# Side-chain replacements in an antibody Fv against Cardinium RelA

The target was a sequence from Cardinium RelA, a bifunctional (p)ppGpp synthase/hydrolase, and may represent just one domain of it. The site was a mostly helical surface, with a little loop near the C-terminus.

Target: MCYQYRDIRVVQVKLADRLHNMRTLSARKPADQQRIAKETLTFYIPWGKSHKAPPQWLAEMQRICEGIIVKQL

Starting Fv: VH: QVQLVQSGAEVKKPGSSVKVSCKTSGGTDDNYIINWVRQAPGQGPEWMGRVITTFGFTNYAQKFQGRITITADKSTSTAYMELSSLTSEDTAIYYCARLEIEIGRIALAYWGQGTLVTVSS VL: QSVLTQPPSASGTPGQRVTISCSGSSSNSRRTLVNWYQHLPGTAPKLLMSSNNRRPSGVPARFSGSKSGTSASLAISGLRSEDEADYYCASFYSIFTPVVFGGGTKLTVL

Predicted structure:
Amino acid sequence: MCYQYRDIRVVQVKLADRLHNMRTLSARKPADQQRIAKETLTFYIPWGKSHKAPPQWLAEMQRICEGIIVKQL
Amino acid sequence: QVQLVQSGAEVKKPGSSVKVSCKTSGGTDDNYIINWVRQAPGQGPEWMGRVITTFGFTNYAQKFQGRITITADKSTSTAYMELSSLTSEDTAIYYCARLEIEIGRIALAYWGQGTLVTVSS
Amino acid sequence: QSVLTQPPSASGTPGQRVTISCSGSSSNSRRTLVNWYQHLPGTAPKLLMSSNNRRPSGVPARFSGSKSGTSASLAISGLRSEDEADYYCASFYSIFTPVVFGGGTKLTVL
Repeated sequence: MCYQYRDIRVVQVKLADRLHNMRTLSARKPADQQRIAKETLTFYIPWGKSHKAPPQWLAEMQRICEGIIVKQL
Repeated sequence: QVQLVQSGAEVKKPGSSVKVSCKTSGGTDDNYIINWVRQAPGQGPEWMGRVITTFGFTNYAQKFQGRITITADKSTSTAYMELSSLTSEDTAIYYCARLEIEIGRIALAYWGQGTLVTVSS
Repeated sequence: QSVLTQPPSASGTPGQRVTISCSGSSSNSRRTLVNWYQHLPGTAPKLLMSSNNRRPSGVPARFSGSKSGTSASLAISGLRSEDEADYYCASFYSIFTPVVFGGGTKLTVL
């Protein structure tokens, strides 16, 4: 499917839903945390940046992912 | 298993550009991250930049900003690093490396064999 | 760009324990992750240690890592002649920020 600029509403809804679910990500199984963090870092954040998503949403997503990656040490 | 194969050595004149390729094979991830690192004779490694293959998103080291371009072609699983306005100080071995992300692990786990670029007058 | 400080050389005899330090400037945060690479000239660098102290599959147990504040250390116990190589530390805060490398340590096995 196409991720064009006219799909900004879809991008923003998907990113908002993702961010909402990520705020409770630490309660998920470690395997789910890894899958979600990796997907967020390699797809959703770049997708949001390419489609001008709110920078504060992307920054919060990044903080959560990096906290998960470091926390498991 | 992931393997990275780089293009061959190059000899360049000052003021010219070089474009090094890095083909990835193996692995199951649709989206991955290729970093570029160089090492000049007698010096430690120097990070140059990265591309996240999703939408070709890049970050560059400030030192190279303005003369480096890193791209990715997902259809060929190949990343490219182009460095322009070469000087003798750019003589180095250029490596591509793939970042792996796991809980408790983030590291450049897979490296290409290196590409020697020699800049001489 | 920030630089990690390593001793330029280290040495030991077979069977000894050797440590290689890696210290950051004030620009490294306490939350960075330190990785270690073993590099034999003419070959690709090899990931030796990740996330301060996690040993990748295939790396002998005699290699270990630690980090305290902005200082990290790689230890090699039971030193062997095949351990003669260059060793680099690298720090990692985020996949969206620069990777910072140390200047390297040439390890000689006497």

Nothing here was measured; every structure and every outcome was computed. Binder residues carry a VH or VL prefix and target residues carry none. Numbering runs sequentially along each chain, without an antibody scheme.

In the starting model, VH I33, VH I52, VH T54, VH F55 and VH F57 covered the stretch from T42 to S50, and VH D29 formed a salt bridge with K38. CDR-H3 reached across Q34, L41 and I69, while CDR-L3 met L41, I45, Q62 and E66. Each round was built on and compared with the best design so far, called the reference.

## Round 1: VH I103→T and VH I106→F

VH I103→T with VH I106→F was predicted to be binding-neutral. VH I103 had rested against Q34, I68 and Q72. Threonine kept its backbone hydrogen bond to Q34 and traded that packing for hydrogen bonds to Q34 and the I69 backbone. VH F106 only grazed I69. Elsewhere, VH G104 lost its backbone bond to I69, while VL R31 gained a salt bridge with E66. Gains and losses plausibly cancelled, and neither replacement was kept.

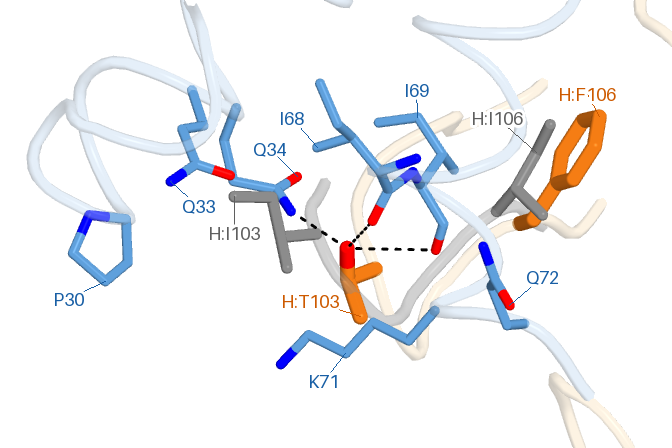
VH I103→T and VH I106→F, with old side chains gray, new ones orange, and target residues including Q34, I68 and I69 blue. Each close-up shows one of several predicted models, with close polar atoms joined by dashes; the text goes by what most predictions agree on, which may be fewer bonds.

## Round 2: VH I33→Y and VH I52→W

Tried VH I33→Y with VH I52→W; binding to the target dropped sharply, per model. Both isoleucines had sat against T42, and VH I52 also against P46. The variant could not be placed reliably, so its contacts were unknown. Large aromatic rings may have overcrowded a close fit, though neither could be blamed alone. The reference stood.

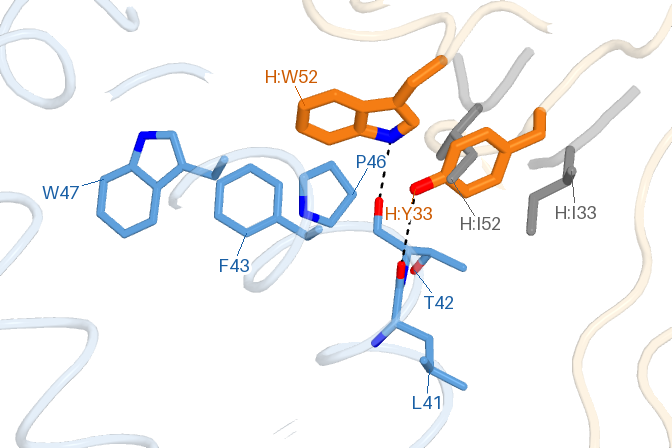
VH I33→Y and VH I52→W beside T42, F43 and P46.

## Round 3: VH F55→W and VH E102→Q

Summary for VH F55→W with VH E102→Q: a neutral change in predicted binding. The phenylalanine had lain against F43, W47 and S50. Tryptophan covered F43, P46 and W47 and hydrogen-bonded to the F43 backbone, but contacts from VH T54 to P46 and VL L33 to L73 disappeared. VH Q102 met Q34 as the glutamate had, suggesting that the charge mattered little. Neither was carried forward.

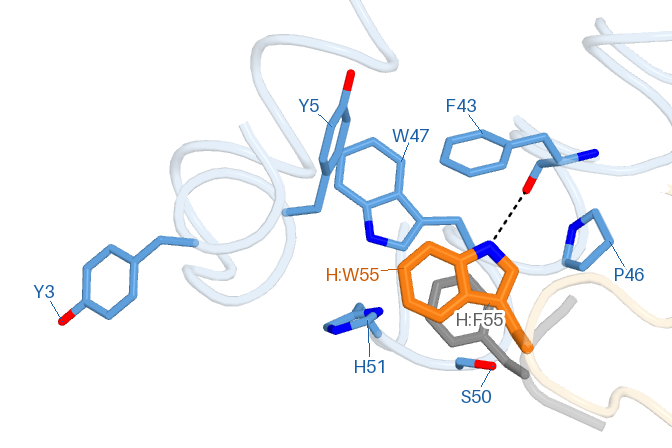
VH F55→W among F43, P46, W47 and S50.

## Round 4: VL P56→A

VL P56→A was binding-neutral in the model. This CDR-L2 position made no lasting target contact with either side chain, which probably explains the indifference. VH T54 slipped off P46 and VH I103 off Q72 at no evident cost. The proline stayed.

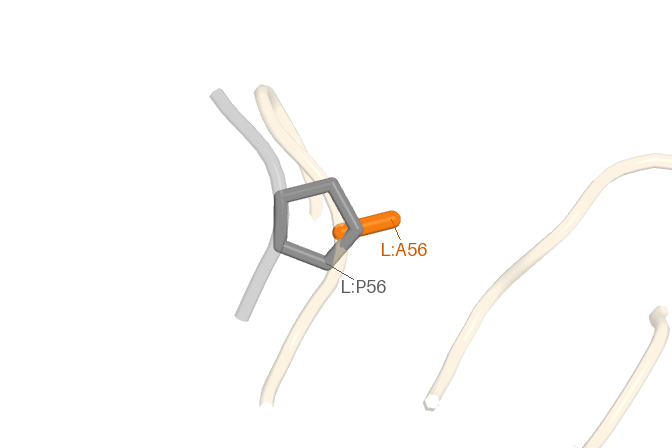
VL P56→A, with no target residue near enough to draw.

## Round 5: VH N31→K and VH I103→H

Tried VH N31→K with VH I103→H; modelled binding fell steeply. VH N31 had brushed T42 and F43, and VH I103 had fitted against Q34, I68 and Q72. No trustworthy complex emerged, so contacts could not show whether the added charge in CDR-H1, the polar ring in CDR-H3 or both were responsible. The pair was dropped.

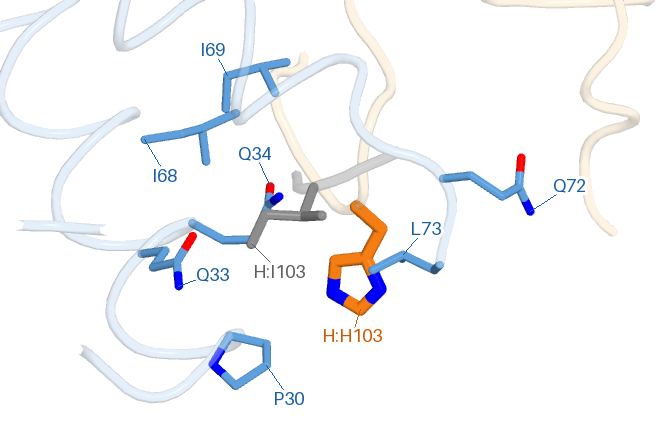
VH I103→H near Q34, I68, I69 and Q72.

## Round 6: VH T54→S and VH I106→L

Summary for VH T54→S with VH I106→L: a predicted improvement. In CDR-H2, serine preserved the hydrogen bond to the T42 backbone and the contact with F43 but, lacking threonine's methyl group, no longer met P46. VH L106 lightly touched I69, where isoleucine had made no stable contact, and VH I101 gained packing against K38. These small shifts hinted at better seating without singling out either replacement. Both entered the new reference.

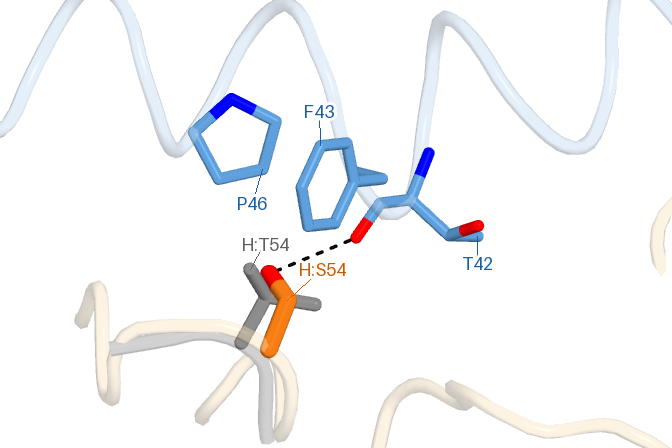
VH T54→S next to T42, F43 and P46.

## Round 7: VH I101→Y

VH I101→Y was a large loss for predicted binding. This CDR-H3 isoleucine had spanned K38 and I69. Tyrosine kept K38 but met T42 in place of I69, and VL L33 came away from V70. The longer, rigid side chain seemingly loosened the hold on the target's C-terminal end. Isoleucine was retained.

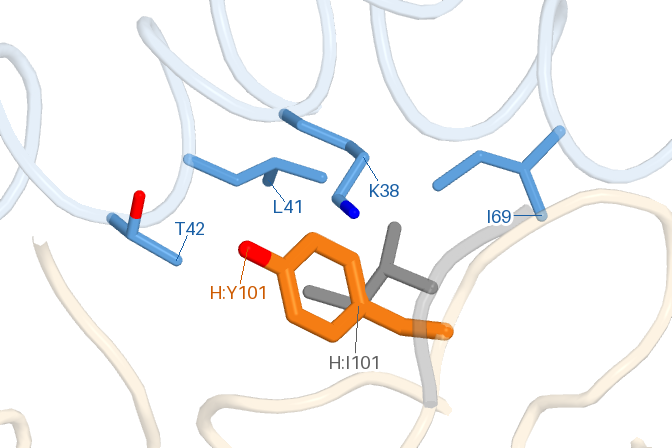
VH I101→Y with K38, L41, T42 and I69.

## Round 8: VH S54→K

Tried VH S54→K; binding to the target dropped, per model. Lysine still lay against F43 but lost serine's hydrogen bond to the T42 backbone. VH N31 picked up a bond to that backbone and VH F57 reached P46, while VL F96 left K49. Since serine and threonine had both made the bond, a short hydroxyl side chain appeared to suit this spot. Serine stayed.

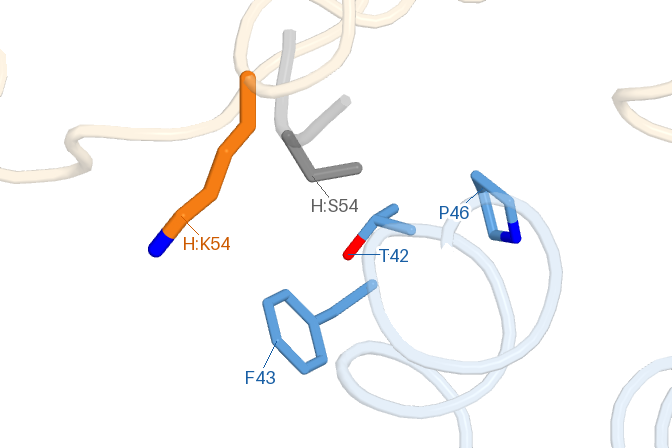
VH S54→K alongside T42, F43 and P46.

## Round 9: VH I101→W and VH G104→T

Summary for VH I101→W with VH G104→T: a major predicted setback. Tryptophan added L41 and T42 to the existing K38 and I69 contacts, but VH T104 lost glycine's backbone bond with I69. VH I33 also parted from T42, VH E102 from Q34 and VH I103 from I68. The indole may have propped the surfaces apart, or threonine may have resisted a loop shape open to glycine. Neither was kept.

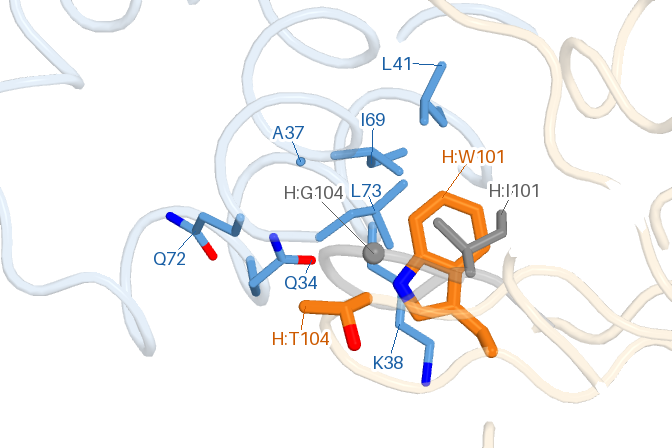
VH I101→W and VH G104→T near Q34, K38, L41 and I69.

## Round 10: VH N31→H and VH I103→H

VH N31→H with VH I103→H was a loss for computed binding. VH H31 settled against F43, which asparagine had only skimmed. VH H103 retained the backbone bond to Q34 but none of isoleucine's packing, and its neighbours VH E102 and VH G104 let go of Q34 and I69, respectively. Together with round 5, this cast suspicion on VH H103, although it was never tested alone. The reference was unchanged.

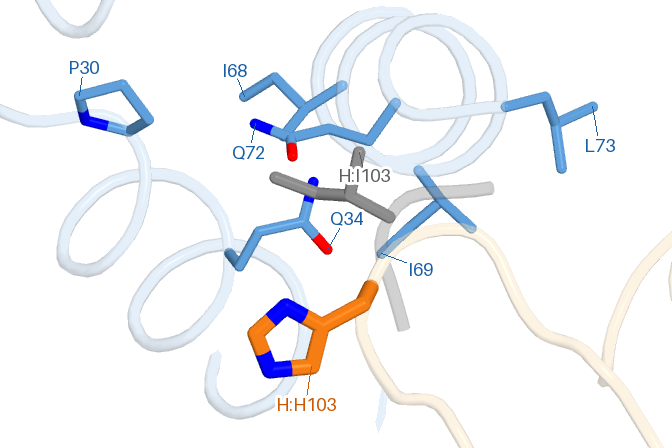
VH I103→H facing P30, Q34, I68 and I69.

## Round 11: VH D29→G and VL L33→Y

Tried VH D29→G with VL L33→Y; predicted binding held steady. Glycine gave up the salt bridge to K38, which now lay near the similarly positive VH R98. In CDR-L1, tyrosine kept leucine's contact with V70, added K71, and hydrogen-bonded to the backbones of K71 and Q72. A gain there may have offset an electrostatic penalty at K38. Neither replacement was adopted.

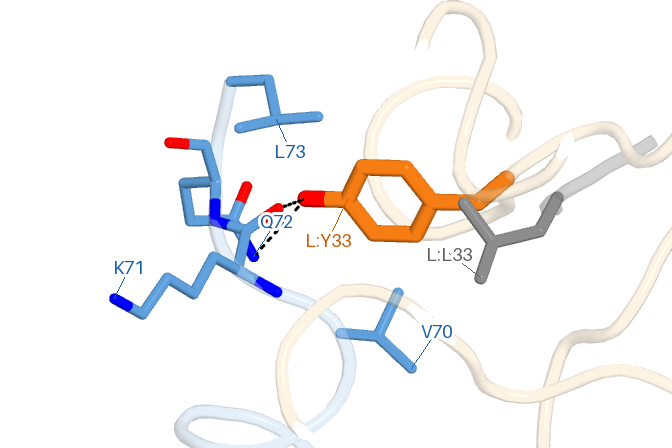
VL L33→Y beside V70, K71, Q72 and L73.

## Round 12: VH I52→L and VL F96→R

Summary for VH I52→L with VL F96→R: a severe setback in the model. VL F96 had covered L41, I45, K49 and Q62, whereas arginine engaged only Q62, by packing and a hydrogen bond. VH L52 merely brushed L41 and P46, where isoleucine had sat firmly on T42 and P46. VH I101 also left K38. Lost hydrophobic packing was the likely cause, despite new contacts from VH F55 and VH F57. Both replacements were discarded.

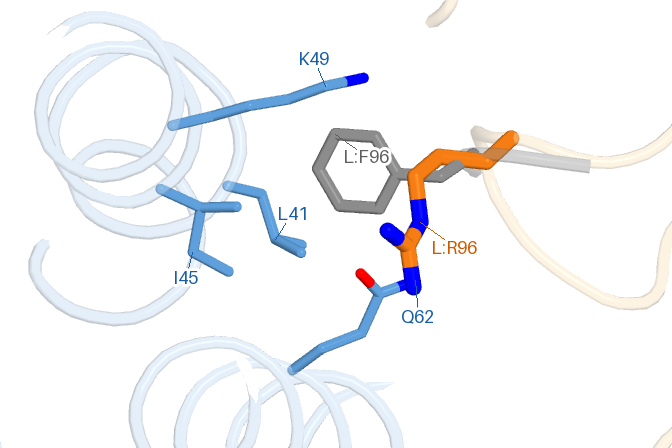
VL F96→R with L41, I45, K49 and Q62.

## Round 13: VH I101→V

VH I101→V was predicted to be binding-neutral. Valine, one carbon smaller, held on to I69 but no longer reached K38. Set against round 7, this suggested that the position tolerated trimming much better than enlargement. The reference kept isoleucine.

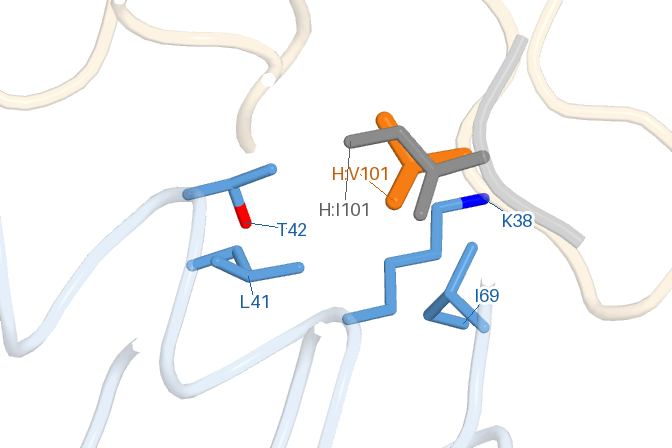
VH I101→V among K38, L41, T42 and I69.

## Round 14: VH E100→S and VL F92→Q

Tried VH E100→S with VL F92→Q; binding to the target rose, per model. VH E100 in CDR-H3 had only grazed K38, and serine made no persistent contact. Neither side chain at VL 92 in CDR-L3 engaged the target, and VL F96 lost its contact with K49. The contacts did not explain the gain. Both replacements went into the reference.

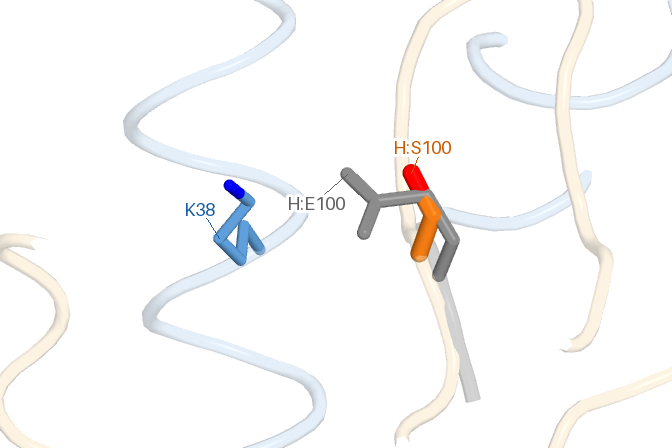
VH E100→S near K38.

## Round 15: VH F55→Y and VH I101→Y

Summary for VH F55→Y with VH I101→Y: a large predicted setback. VH F55 had nestled against F43, P46 and W47, and VH I101 against K38 and I69, but the variant found no dependable placement. VH I101→Y had already done badly alone and could have accounted for this, leaving the effect of VH F55→Y unresolved. Neither was kept.

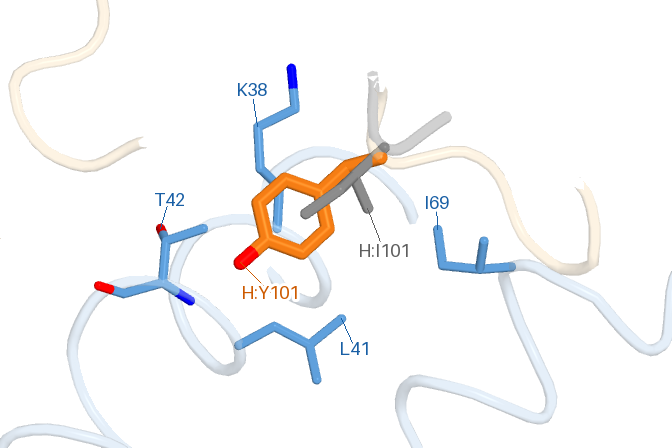
VH I101→Y, overlaid on the earlier design's pose, with K38, L41, T42 and I69.

## Round 16: VH F57→D

VH F57→D was a gain for predicted binding. The CDR-H2 phenylalanine had simply leaned on K49, whereas aspartate formed a salt bridge with it. As the only replacement, it earned the credit, probably because a carboxylate complemented the lysine's charge better than a nonpolar ring did. It was carried forward.

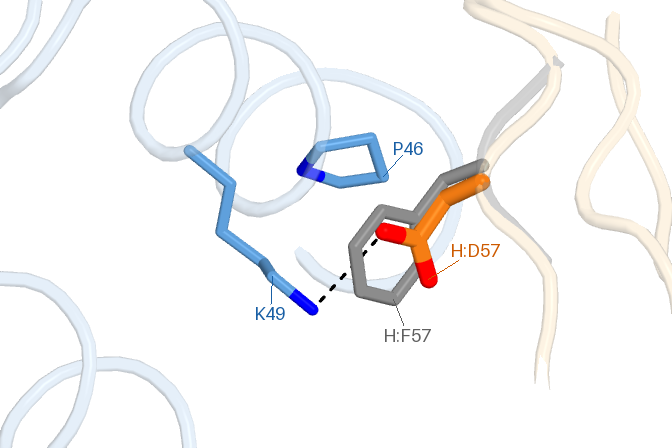
VH F57→D beside P46 and K49.

## The resulting design

The best design overall combined VH T54→S, VH F57→D, VH E100→S, VH I106→L and VL F92→Q. Its predicted binding was far better than that of the starting Fv, and its interface was modelled with confidence.

Final Fv: VH: QVQLVQSGAEVKKPGSSVKVSCKTSGGTDDNYIINWVRQAPGQGPEWMGRVITSFGDTNYAQKFQGRITITADKSTSTAYMELSSLTSEDTAIYYCARLSIEIGRLALAYWGQGTLVTVSS VL: QSVLTQPPSASGTPGQRVTISCSGSSSNSRRTLVNWYQHLPGTAPKLLMSSNNRRPSGVPARFSGSKSGTSASLAISGLRSEDEADYYCASQYSIFTPVVFGGGTKLTVL

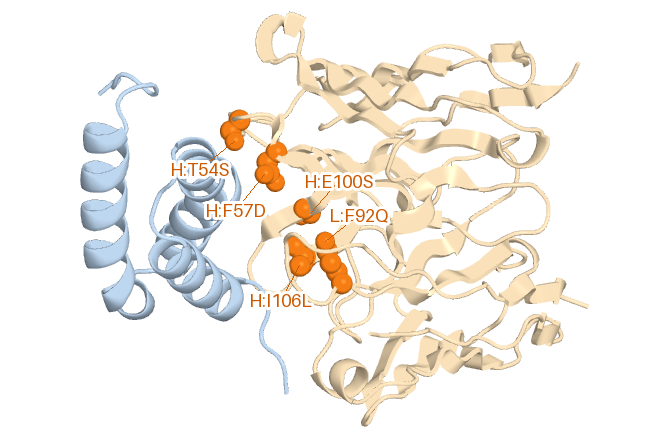
The whole final complex, with the target pale blue, the binder pale orange and side chains that differ from the start as orange spheres.

## What this target wants from a binder

The predictions favored a closely fitted hydrophobic centre. Isoleucines at VH 33 and VH 52 sat on T42, an aromatic ring at VH 55 covered F43, P46 and W47, and VL I95 and VL F96 shared L41. In CDR-H3, they favored a compact branched residue at VH 101, either isoleucine or valine, against I69. Isoleucine at VH 103 and glycine at VH 104 supplied backbone bonds to Q34 and I69, and threonine was tolerated at VH 103 in a paired change.

Around that centre, the models preferred a small hydroxyl side chain at VH 54 for the T42 backbone and aspartate at VH 57 for K49. VH D29 paired with K38, though it proved dispensable alongside VL L33→Y. The gains from VH S54 with VH L106, and from VH S100 with VL Q92, were shown only as pairs.

The clearest thing to avoid was a large aromatic at VH 101, followed by lysine at VH 54. Paired changes also argued against bulky rings at VH 33 and VH 52, histidine at VH 103, and leucine at VH 52 combined with arginine at VL 96.